The target is an ASCH domain-containing protein from Veillonella.

Target sequence: MIRVDNPKEAVAFKKGDLAVISTEDSSVYPRVWKYGMSLYEVERYMEDCYGEFETIMVMSVNNGVARAFLYEQGKGWGMV

Starting binder sequence: QKYLNNGVSDSELIDTFLALAERLLEIFSSPDGKRYELYITYEDEGEEKEEIYEVKTSRPEKLKKALKNAKLMYKINFGIDIDVELIEVN

The predicted pose of the binder on its target:
């Protein structure tokens, strides 16, 4: 998995993206997230709303391309 | 066309699910864990397909939940049915 070195500058969602977020500790339904939200902001939002978790899955679909990111507690974000 | 696919084919979405699953196996892998087989079953281009993975993990219940949440994410957002089953092997 390719490491994301700067999650504050890595944009999770762009206009027109379909984005979904899931964790192992809660059922997370599809939500329309704020465009321009960074992976760091996603991490902070999930921590604020759901507390402790070990993984976050983020998937976005745009212009015929699927992108996926995984957060691992203690290790940070990677691209799938 | 599934509503949430934005022009991405079902085959590409399924390939991404498999990549996500492999990454989850790496995250939850531990050399001191028990042995499990992960079965992933789906339909692709009209044919039923099955992928089988092996993992040693000390946290099988958390791994099961992460996989089930990924399955739910795919069903709700893409209308894609993917079956996942984690079975302890001796």

All structures and binding outcomes described here are predictions, with no experimental measurements behind them.

## Mutant 1

The first mutant introduces E12S+I27Y into the binder's first helix, where E12 grazes target G64, V65 and A66, and I27 rests against target T55, L70 and E72. It scores far below the starting design, and no reliable complex emerges. Tyrosine may be too bulky for the isoleucine site, although the two substitutions cannot be judged separately.

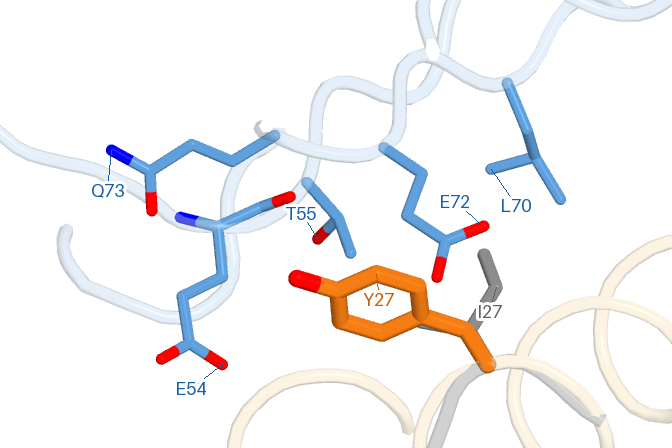
I27Y is overlaid on the earlier pose near target T55, L70 and E72, with the old side chain gray, the new one orange and target residues blue. The close-ups each come from a single predicted structure, whose polar contacts are dashed; only those that persist from model to model count as bonds in the text.

## Mutant 2

L4F+R59Q alters two binder loop residues: L4 touches target L18, and R59 forms a salt bridge with target E54. The predicted effect is negative, and the binding mode is uncertain. Neutral glutamine cannot preserve the charge pair, which may contribute.

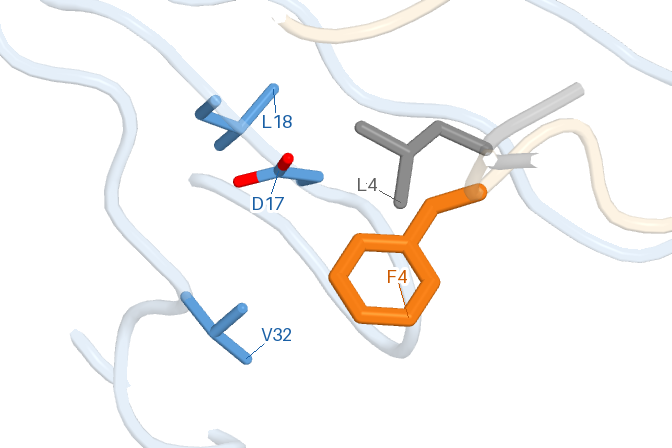
L4F is shown beside target D17, L18 and V32.

## Mutant 3

L4I+A70L changes the same loop leucine, next to target L18, and a second-helix alanine that touches target M57. The mutant outperforms the starting design in silico and becomes the parent sequence. The contacts do not explain why: neither new residue engages the target consistently, and binder N69 loses its hydrogen bond to the backbone of target S26.

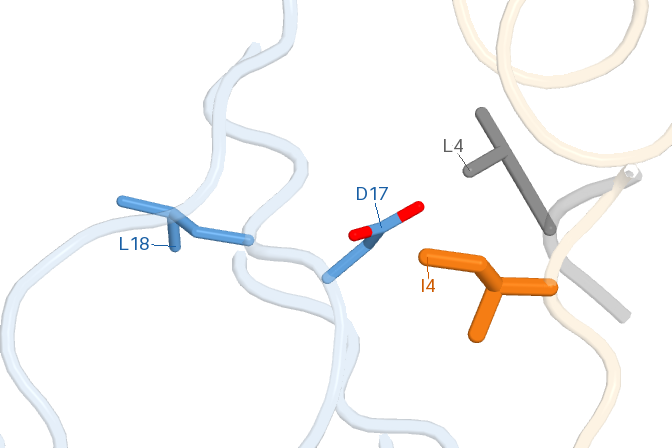
L4I appears with target D17 and L18.

## Mutant 4

L20K+Y74H affects both binder helices, with L20 lying against target A68 and V80, and Y74 against target M59. The pair is predicted to be severely damaging, leaving no dependable pose. Placing a charge and a smaller polar ring against this hydrophobic surface is a plausible cause.

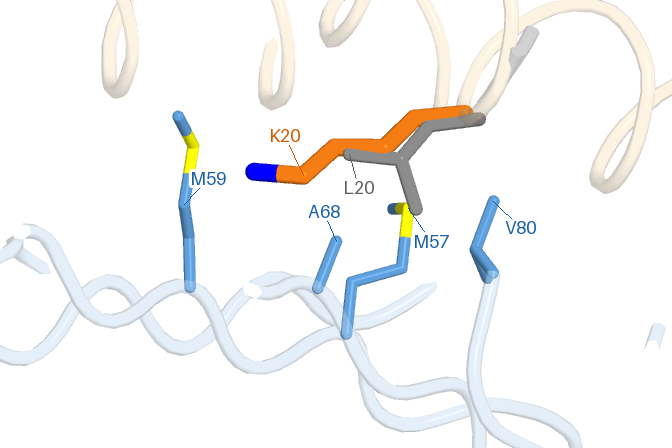
L20K is overlaid on the earlier pose near target M57, M59, A68 and V80.

## Mutant 5

N6L+I27K replaces a loop asparagine that hydrogen-bonds to the backbone of target V61 and G64, and the isoleucine against target T55, L70 and E72. This mutant scores far below the parent sequence. Binder L6 touches target L18 and V61 and makes backbone bonds to target N63 and G64, but loses the bond to V61. Binder K27 no longer contacts target L70, and either loss could matter.

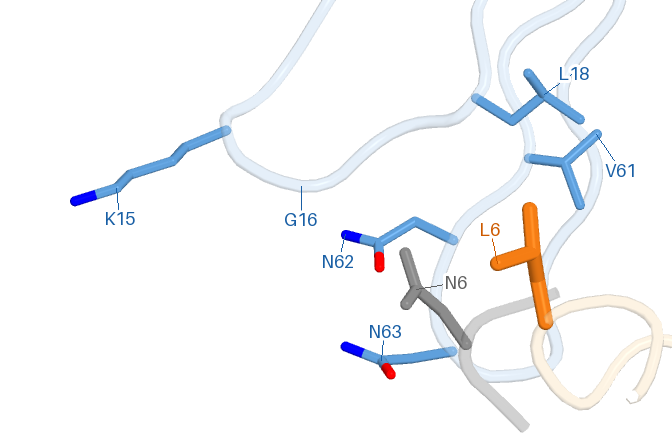
N6L is drawn near target L18, V61 and N63.

## Mutant 6

In the first helix, L24K+F28Y changes a leucine that contacts target M57 and a phenylalanine that now only brushes target E54. The predicted effect is strongly negative, and the binder cannot be placed with confidence. Burying a lysine against methionine is probably costly.

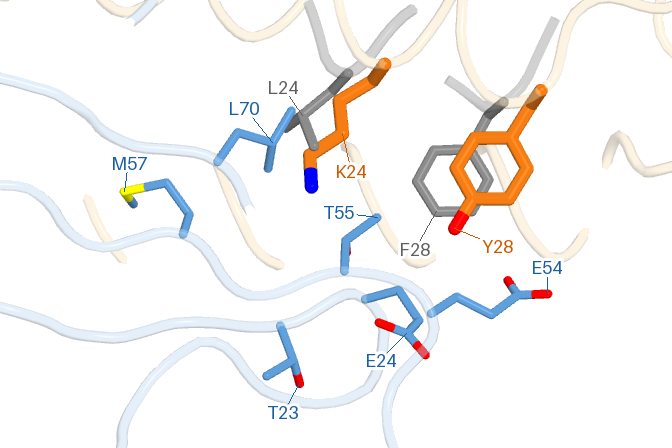
L24K+F28Y is shown with target E54, T55, M57 and L70.

## Mutant 7

V8F+R59K modifies a loop valine nestled among target V61, G64, V65 and A66, and the arginine paired with target E54. The mutant underperforms greatly in silico, with no convincing complex. Since lysine retains the positive charge, crowding by phenylalanine is a reasonable suspect, though arginine's geometry may also count.

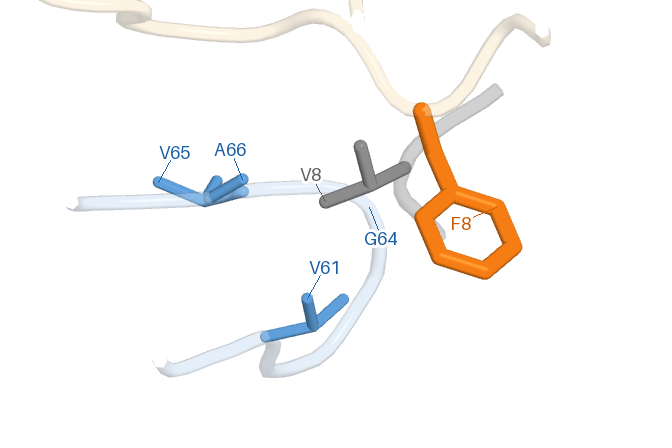
V8F appears beside target V61, G64, V65 and A66.

## Mutant 8

L20G+L70V shortens two binder leucines: L20 contacts target A68 and V80, whereas L70 has no consistent partner. The result falls far below the parent sequence, and its pose is unresolved. Glycine removes a hydrophobic side chain and, like valine, favors helices less than leucine does, so both packing and folding may suffer.

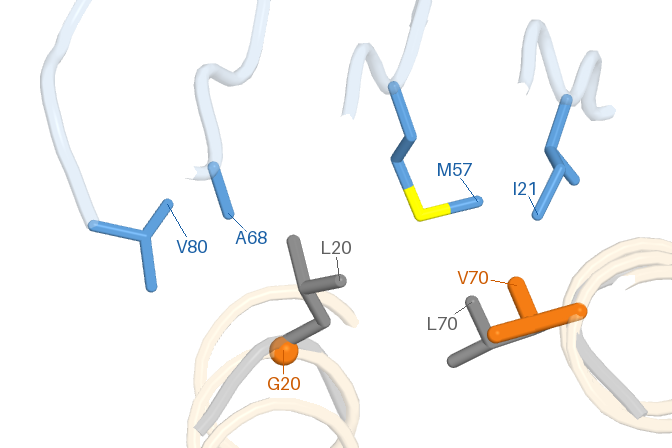
L20G+L70V is overlaid on the earlier pose near target M57, A68 and V80.

## Mutant 9

L20F+F28Y again changes the leucine against target A68 and V80, along with the phenylalanine near target E54. The combination is predicted to be advantageous and is carried forward. Binder F20 keeps both contacts and extends to target M57 and M59, while Y28 meets target T55, although binder K65 loses target D25. Broader coverage of the hydrophobic strands likely helps, but neither substitution is tested alone.

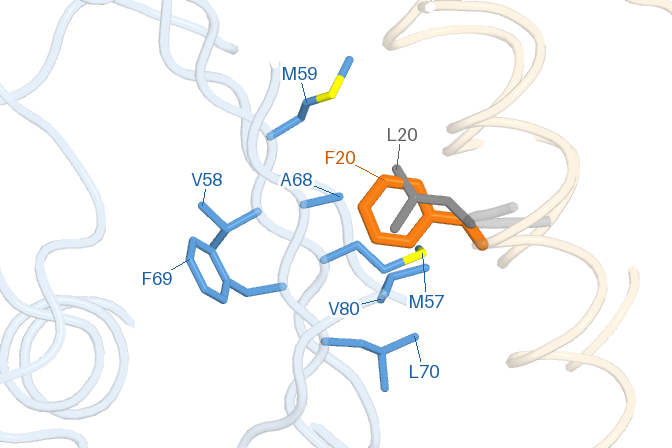
L20F is shown among target M57, M59, A68 and V80.

## Mutant 10

A66L+N77V lies in the binder's second helix, where A66 touches target E24 and N77 touches target V20. The mutant scores above the parent sequence and replaces it. Binder L66 spans target T23, E24, T55 and M57, and V77 reaches target L18, V20 and P30. Elsewhere, binder Y28 trades its packing for hydrogen bonds to target E54 and T55, while binder I27 loses T55. Fuller nonpolar packing along the second helix may underlie the joint gain.

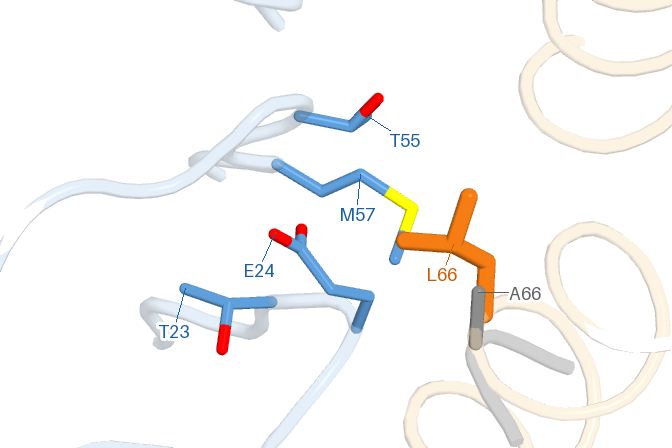
A66L is drawn with target T23, E24, T55 and M57.

## Mutant 11

R23L+I27Y replaces a first-helix arginine against target M1 and the isoleucine against target L70 and E72. It is predicted to be highly damaging. Binder L23 shifts to target V80, and Y27 adds contact with target M1 and a hydrogen bond to target E72. However, binder F20 loses target V80 and binder Y28 loses its bond to target E54, suggesting that the new contacts displace more useful ones.

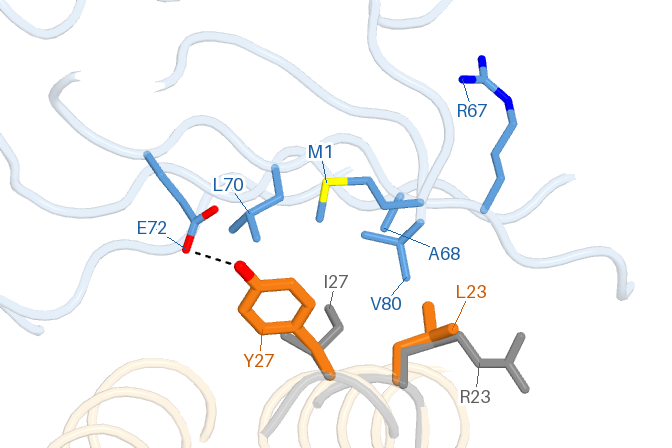
R23L+I27Y is shown near target M1, L70, E72 and V80, with the old binder overlaid on the new pose.

## Mutant 12

T16V+L25K involves two first-helix residues: T16 contacts target M59, while L25 has no stable target contact. The mutant underperforms in silico. Binder V16 only skims target M59 and its neighbors, and K25 remains unengaged. Looser packing at position 16 may be responsible, despite a new contact between binder I76 and target P30.

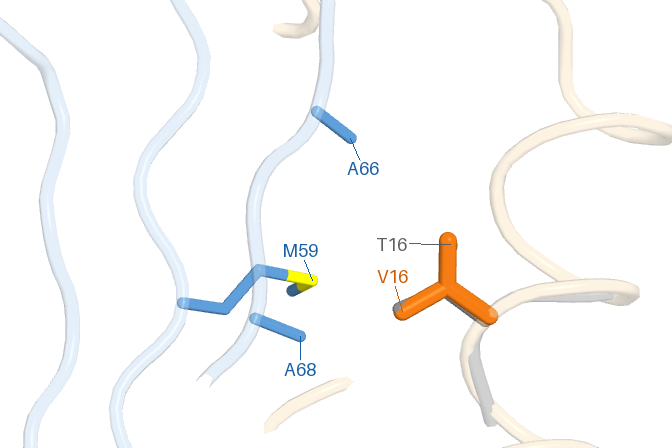
T16V appears near target M59, A66 and A68.

## Mutant 13

L24M+L70W exchanges two binder leucines that both now touch target M57, with L24 also reaching the target's own L70. The predicted effect is sharply negative, and no well-defined complex results. Tryptophan may overfill the space around target M57, or flexible methionine may fit less snugly than leucine.

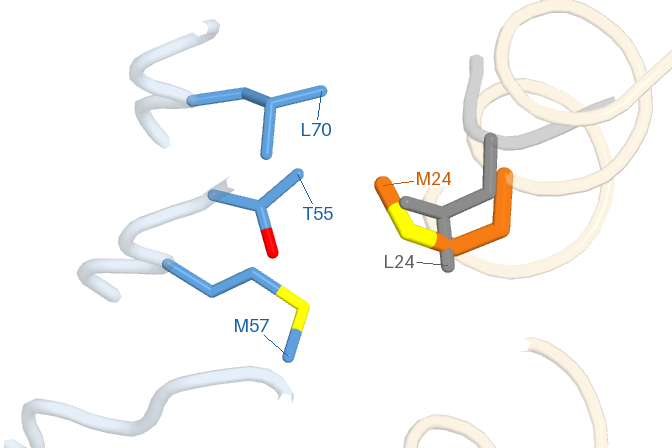
L24M is shown beside target T55, M57 and L70.

## Mutant 14

E12W+L66D changes a glutamate that grazes target G64 and A66, and the leucine seated among target T23, E24, T55 and M57. This pair scores far below the parent sequence. Binder W12 rests on target A66, but D66 exchanges the leucine's packing for a hydrogen bond to target T55, and binder Y28 loses its hydrogen bonds. A carboxylate is probably unwelcome near the acidic target residues E24 and E54.

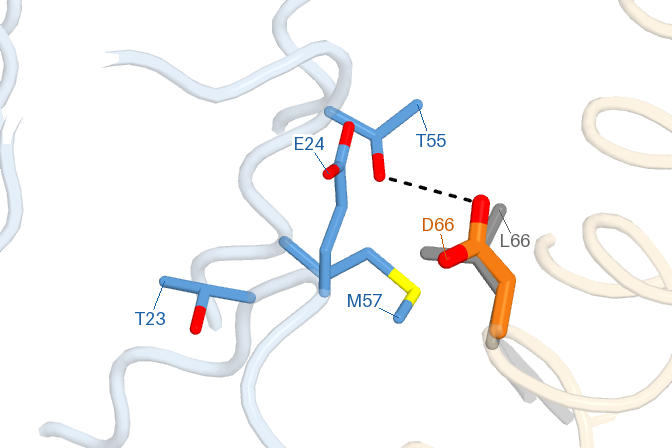
L66D is drawn among target T23, E24, T55 and M57.

## Mutant 15

V8A+I27V trims the valine against target V61, G64, V65 and A66, and the isoleucine against target L70 and E72. Together they are predicted to be damaging. Binder A8 retains only target G64, and V27 only target E72, while binder Y28 loses its bond to target E54. The smaller side chains appear too short to reach their hydrophobic partners.

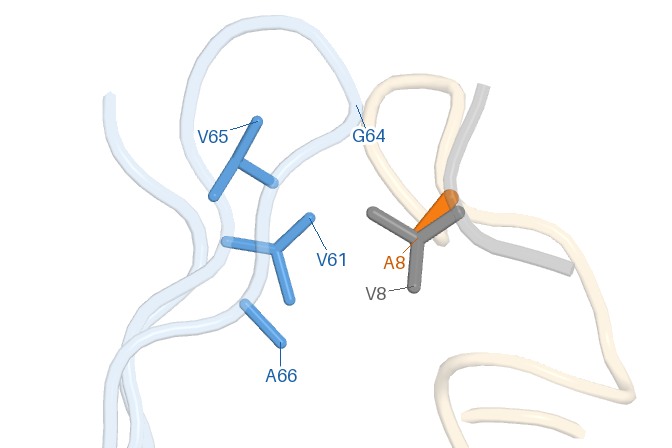
V8A appears with target V61, G64, V65 and A66.

## Mutant 16

Y3L+L66F replaces a loop tyrosine hydrogen-bonded to target Y29 and the leucine against target T23, E24, T55 and M57. In silico, the mutant underperforms by a wide margin. Binder F66 keeps those contacts and adds target S22, but L3 disengages. Binder V8, L24 and Y28 also lose interactions with target V61, M57 and E54, respectively. The larger ring may shift the interface, although the missing tyrosine bond could matter as much.

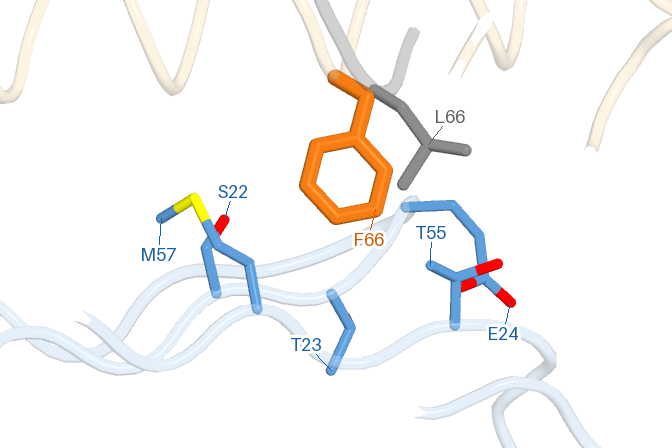
L66F is shown near target S22, T23, E24, T55 and M57.

## The resulting design

The best design is mutant 10, which carries L4I+L20F+F28Y+A66L+A70L+N77V. It scores far above the starting design, and its interface is predicted with confidence.

Final binder sequence: QKYINNGVSDSELIDTFLAFAERLLEIYSSPDGKRYELYITYEDEGEEKEEIYEVKTSRPEKLKKLLKNLKLMYKIVFGIDIDVELIEVN

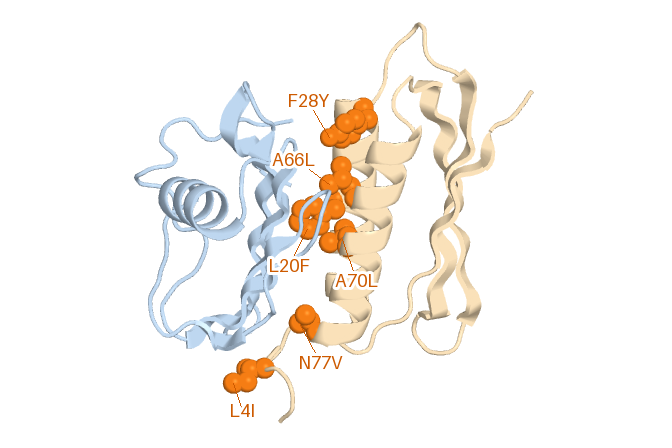
The final complex shows the target in pale blue and the binder in pale orange, with side chains that differ from the start as orange spheres.

Because substitutions come in pairs, preferences at single positions remain inferences. The predictions favor a hydrophobic helical face over the target's strands, centered on target M57 and M59. Binder F20 provides an aromatic core, supported by L13, T16, L24, L70, Y74 and F78. Moderately sized aliphatic side chains suit the surrounding binder positions: valine at 8 and 77, isoleucine at 27 and leucine at 66.

At the polar rim, the favored design meets target E54 with positive binder residues R59 and K62 and a hydrogen bond from Y28. Binder N6 and N69 bond to the target backbone, and binder Y3 to target Y29.

The predictions disfavor mutants that put charge at binder positions 20, 24, 27 or 66, shrink the side chains at 8, 20 or 27, or add aromatic bulk at 8, 27, 66 or 70. Overall, they favor side chains that extend nonpolar packing while leaving the rim's salt bridges and hydrogen bonds largely intact.